# Designing a minibinder for a bacterial HD/PDEase domain-containing protein

The target is a bacterial HD/PDEase domain-containing protein.

Target sequence: MKSPEFDHQLEQAITFLVTNFQHSGNNPKPVILHSIRVAHFLYEYDYPEEVIIAAALHDLVEDTDCTVIQIEEHFGREVARLVAANTFNSKIEDKTEQNREMFSRCKSYGRTALLIKAADILDNSRYWHLLADKELSQWLIWKIDYFLQISLPELEKEPVWHKLSQRSQQLNIKVN

Starting binder sequence: RFRLDVDLARLSPEDFLAALLAAGVDSEEEFDEVADEFLRRRFTSEPRGRTEFIRAFFALYRAFMARLRRR

All structures and effects described here come from computational prediction, and none has been measured in an experiment.

## Helix 3 and its surroundings

The first candidate makes three replacements in helix 3 of the starting binder, the initial baseline: E52R, F58L and M65F. F58 rests against target residues L33, I36, R37 and H40, while E52 and M65 only graze the target's E11 and Y127, respectively. The predicted effect is strongly negative, and no reliable binding pose emerges. Leucine may be too small to cover the surface under the phenyl ring, although the other replacements could contribute.

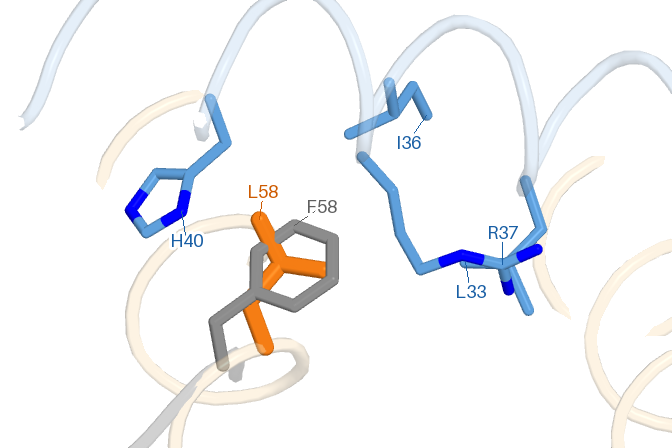
F58L beside target L33, I36, R37 and H40, with the old side chain in gray, the new one in orange and target residues in blue. Each close-up shows one of several predicted models, with close polar atoms joined by dashes; the description keeps to bonds found in a majority of the models.

The next candidate pairs R50Q with T51V at the start of helix 3. Both original residues hydrogen-bond to target E11 through their backbones, and T51 also lies against target D7 and E11. Here the predicted effect is positive, and the pair enters the baseline. The backbone bonds survive, and binder G49 adds another to E11, though binder A35 loses contact with target L33. Q50 now meets target E11 and I14 and hydrogen-bonds to T15, while V51 extends its reach to target L10 and Y43. Exchanging threonine's hydroxyl for a methyl group plausibly suits these hydrophobic neighbors, but either replacement could supply the gain.

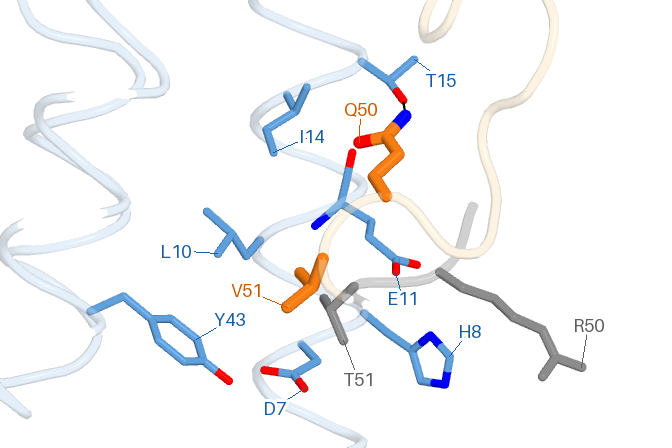
R50Q and T51V with target D7, L10, E11, I14, T15 and Y43.

Another candidate combines T44I in helix 2 with F58Q. T44 just brushes target V18 and Q22, whereas F58 covers the target patch from L33 to H40. The predicted effect is large and negative, with no dependable pose. Glutamine offers a polar amide in place of a broad hydrophobic ring, probably a poor match for the target's L33 and I36.

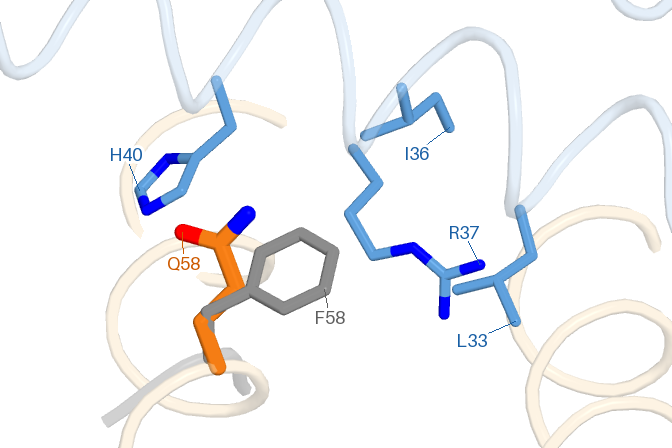
F58Q laid onto the baseline's pose, near target L33, I36, R37 and H40.

## Helix 2 and the target surface it crosses

D32L and F58V change both contacting helices at once. Besides F58 and its patch, this involves D32 in helix 2, which forms a salt bridge with target R37, hydrogen-bonds to Y127 and lies against L33 and Y127. The predicted effect is sharply negative, and the binder cannot be placed with confidence. Leucine can make neither of aspartate's polar bonds, and valine is much shorter than phenylalanine, so either loss might be responsible.

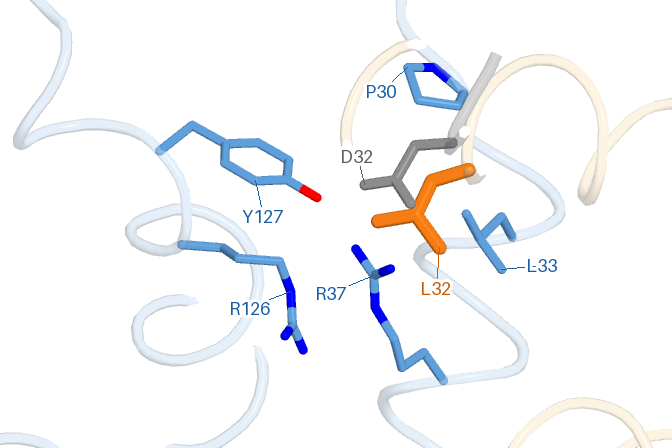
D32L laid onto the baseline's pose, near target L33, R37, R126 and Y127.

The following candidate introduces two aromatic residues into helix 2, E29W and D32Y. Both original acids touch target Y127, and D32 also pairs with target R37. This has a strongly negative predicted effect and leaves the pose uncertain. Although rings can stack with tyrosine, these replacements remove the charge facing R37 and may crowd the site.

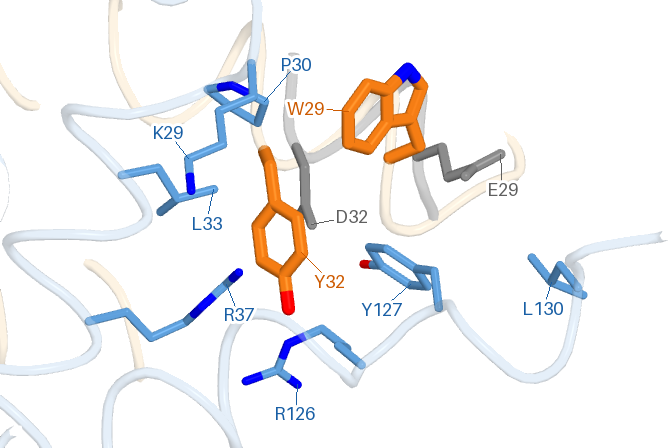
E29W and D32Y laid onto the baseline's pose, near target L33, R37, Y127 and L130.

T44I returns, now with M65Q. Both positions are peripheral, with T44 skimming target V18 and Q22 and M65 skimming target Y127. The predicted effect is positive, and both replacements are kept. I44 settles against V18 and Q22, whereas Q65 makes only glancing contact with target R126 and Y127. Binder R55 loses its salt bridge to target D7. Added hydrophobic contact at position 44 is a likely source of the gain, though it is not isolated. The result also points to F58Q as the liability in the earlier T44I candidate.

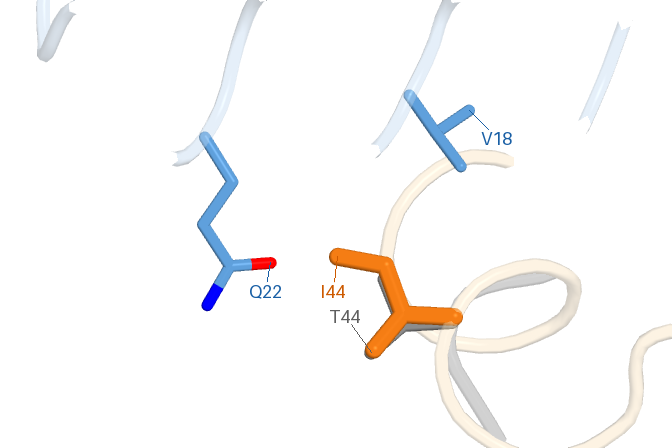
T44I beside target V18 and Q22.

Next come D36E in helix 2 and Y61R in helix 3. D36 sits against target P30, I32 and L33 and hydrogen-bonds to the backbone of V31, I32 and L33. Y61 hydrogen-bonds to target R37. The predicted effect is heavily negative, with no well-defined complex. D36 appears to cap the start of a target helix, where backbone NH groups need acceptors, and glutamate's extra carbon could misplace the carboxylate. Arginine at 61 could also repel R37.

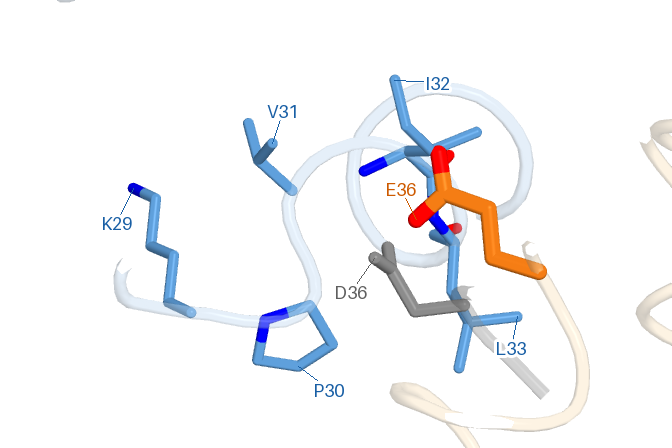
D36E laid onto the baseline's pose, near target P30, V31, I32 and L33.

A further candidate makes D36F and L39M, changing the backbone-binding aspartate and a leucine that touches target L33 one turn along helix 2. Its predicted effect is large and negative, and it yields no trustworthy pose. Methionine is a mild substitute for leucine, so suspicion falls on phenylalanine, which is bulky and cannot take over aspartate's hydrogen bonds.

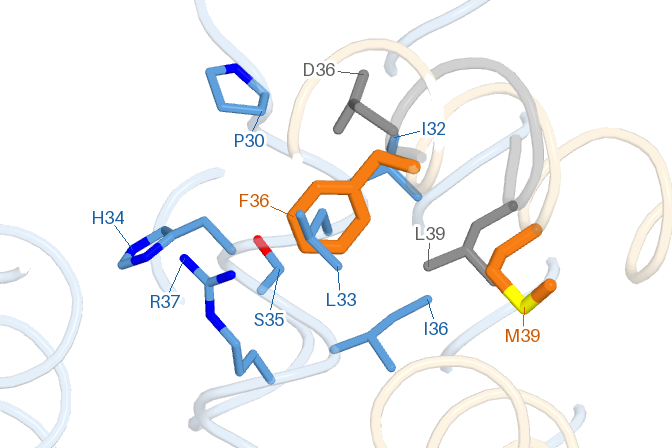
D36F and L39M laid onto the baseline's pose, near target P30, I32, L33 and I36.

## The central contacts and the connecting loop

F58L is now paired with G49A. G49, in the loop before helix 3, has only marginal contact with target E11 at this stage, while F58 still spans target L33, I36, R37 and H40. The predicted effect is strongly negative. In the modelled complex, L58 retains only H40, and binder I54 loses its own contact with that histidine. A49 remains marginal. The shrunken footprint supports a need for the large ring at 58, although alanine might also strain the loop.

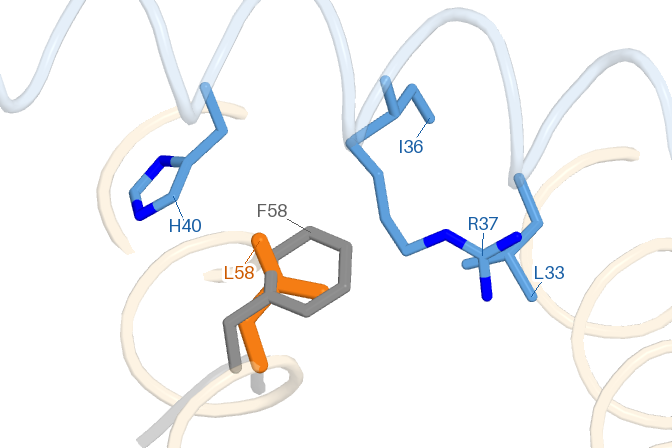
F58L with target L33, I36, R37 and H40.

The next candidate carries L39V, I54A and Q65L. L39 touches target L33, I54 in helix 3 touches target I36 and H40, and Q65 lies at the fringe near target R126 and Y127. Together they have a severely negative predicted effect, and the docking becomes unreliable. Shortening two hydrophobic side chains probably leaves gaps in the interface, but the individual costs are unknown.

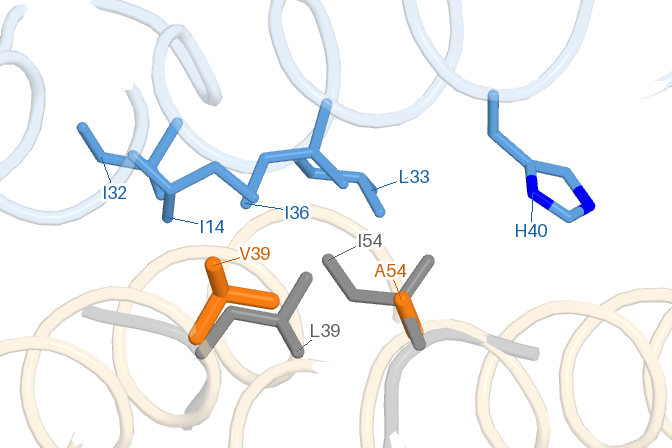
L39V and I54A laid onto the baseline's pose, near target I14, L33, I36 and H40.

D32E and R48L follow. D32 bonds to target R37 and Y127, while the loop residue R48 scarcely reaches target E11. The predicted effect is strongly negative, with no convincing pose. Glutamate preserves the charge, so the result suggests that side-chain length also matters at 32, unless the loop replacement is the cause.

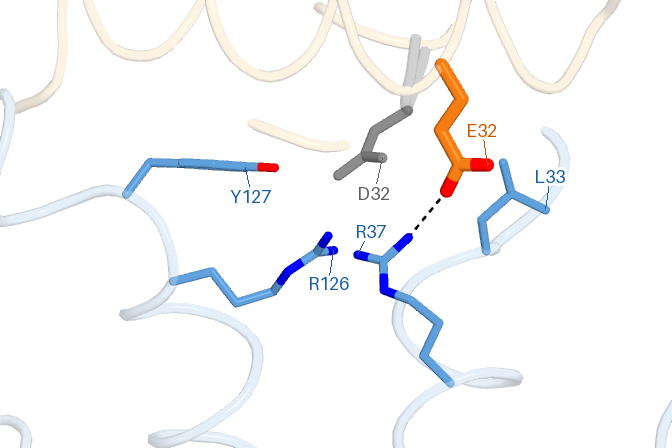
D32E beside target L33, R37, R126 and Y127.

Another candidate joins L20A with F43L. L20, in helix 1, has no lasting target contact, and F43, in helix 2, lies against target I14, V18 and I36. The predicted effect is positive, making this the new baseline. L43 keeps I14 and V18 but gives up I36. Meanwhile binder I54 reaches target I14, and binder R55 rests on target Y43 and regains its salt bridge with D7. The smaller residue may let helix 3 sit more snugly, though an indirect contribution from L20A is possible.

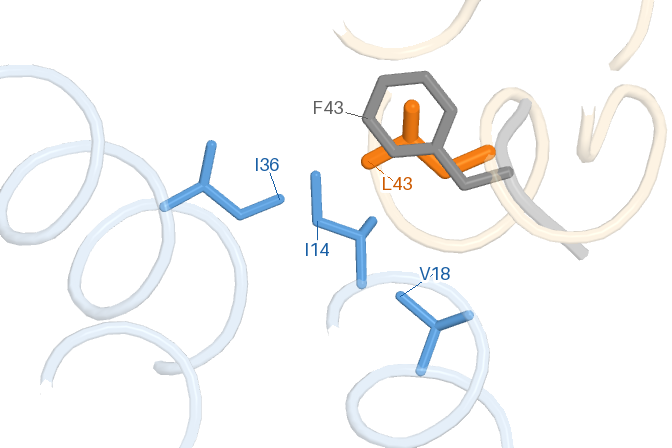
F43L beside target I14, V18 and I36.

## Polar contacts and the rim

E28I and D36V put branched hydrophobic residues into helix 2. E28 touches target Y127, and D36 bonds to the target backbone from V31 to L33. The predicted effect is negative by a wide margin. I28 still meets Y127, and V36 touches target P30 and L33, but the backbone bonds disappear. Binder E29 and D32 also lose their packing against Y127, and binder L39 leaves L33. New bonds from binder R55 to target E44 and binder Q65 to target Y127 do not compensate. Losing the cap plausibly loosens helix 2 as a whole.

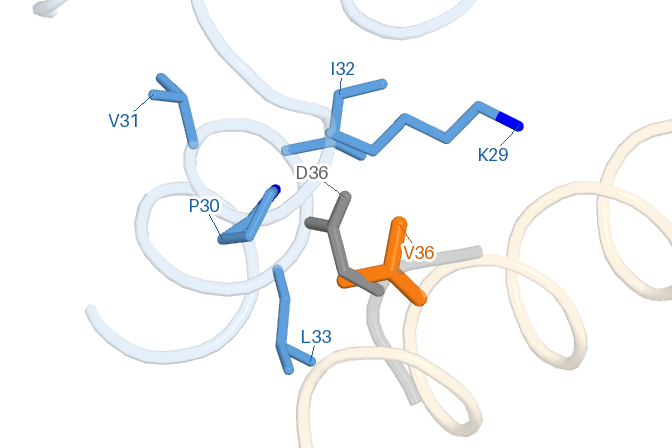
D36V with target P30, V31, I32 and L33.

The next candidate makes L43V, R55I and R62H. L43 contacts target I14 and V18. In helix 3, R55 pairs with target D7 and both touches and hydrogen-bonds to Y43, while R62 pairs with target E44 and hydrogen-bonds to H40. The predicted effect is roughly neutral, so the baseline stands. V43 adds target T15, I55 keeps only its packing on Y43, and H62 has no persistent contact. Binder Y61 gains packing on target R37, while binder I54 loses I14. Both salt bridges seem dispensable here, perhaps because water competes effectively for such charges or because new packing offsets their loss.

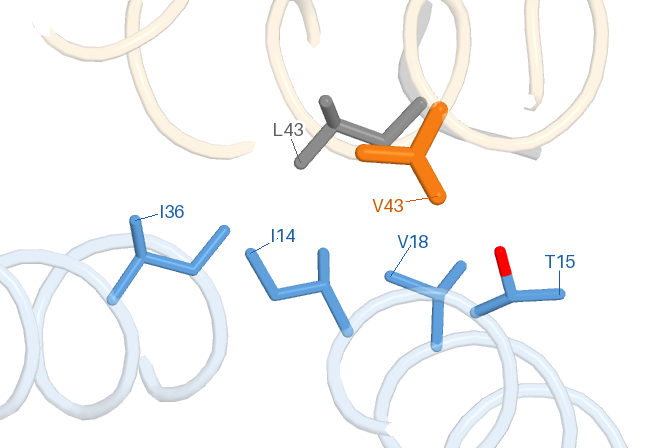
L43V beside target I14, T15, V18 and I36.

D32I is then combined with Q50Y. D32 holds target R37 and Y127, while Q50 engages target E11, I14 and T15. The predicted effect is large and negative, and no pose can be trusted. Isoleucine removes the polar bonds at 32, and tyrosine may be too bulky at 50. Their contributions cannot be separated.

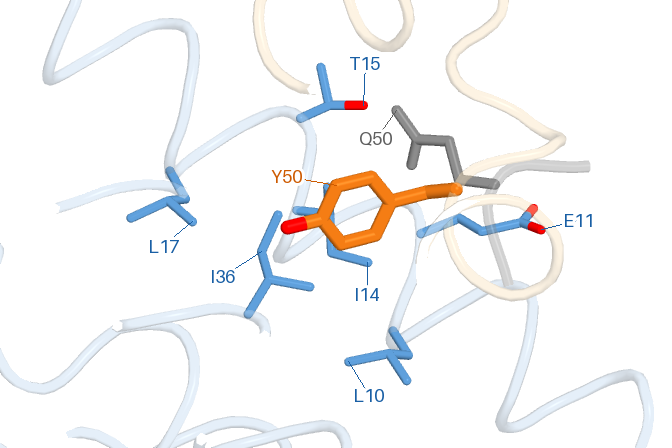
Q50Y laid onto the baseline's pose, near target L10, E11, I14 and T15.

Three replacements along helix 3 come next: E52P, R62D and R67Y. Neither E52 nor R67 has a stable target contact, whereas R62 bonds to target H40 and E44. The predicted effect is positive, and all three join the baseline. P52 only grazes target E11, and D62 and Y67 make no persistent contact. Binder R55 switches its salt bridge from target D7 to E44 and loses its hydrogen bond to Y43. Binder Y61 gains target L33, while binder I54 loses I14. These contacts do not clearly explain the gain, although proline often suits the first turn of a helix and may steady it.

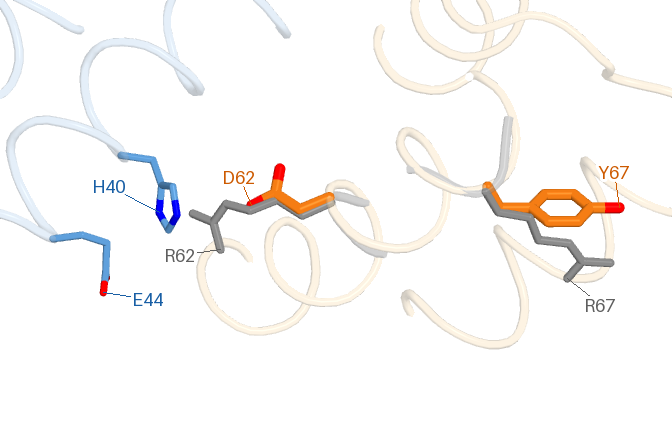
R62D and R67Y, with target H40 and E44.

## The assembled interface

This last baseline is the best design overall. It carries L20A, F43L, T44I, R50Q, T51V, E52P, R62D, M65Q and R67Y. Its interface is confidently predicted, and the cumulative predicted effect is strongly positive.

Final binder sequence: RFRLDVDLARLSPEDFLAAALAAGVDSEEEFDEVADEFLRRRLISEPRGQVPFIRAFFALYDAFQAYLRRR

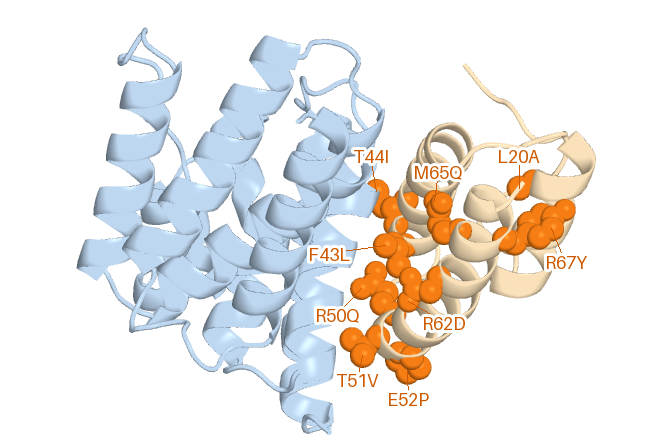
The whole final complex, with the target in pale blue, the binder in pale orange and side chains that differ from the start as orange spheres.

The predictions favor three anchors on the binder: D32 to bond with target R37 and Y127, D36 to cap the target backbone at V31 to L33, and the F58 ring to cover target L33, I36, R37 and H40. Every candidate changing one of them has a strongly negative predicted effect, although each also carries other replacements.

Around these anchors, the predictions favor aliphatic side chains: L39 against target L33, I54 against I36, L43 and I44 against I14 and V18, and V51 beside L10 and Y43. Binder Q50 suits the mixed surface at target E11 and I14, and binder Y61 offers target R37 a hydrogen bond. The charges at binder positions 55 and 62 appear more negotiable. The changes to avoid, on these predictions, are lengthening either anchoring aspartate or making it hydrophobic, putting a smaller or polar residue at 58, and trimming positions 39 and 54 together.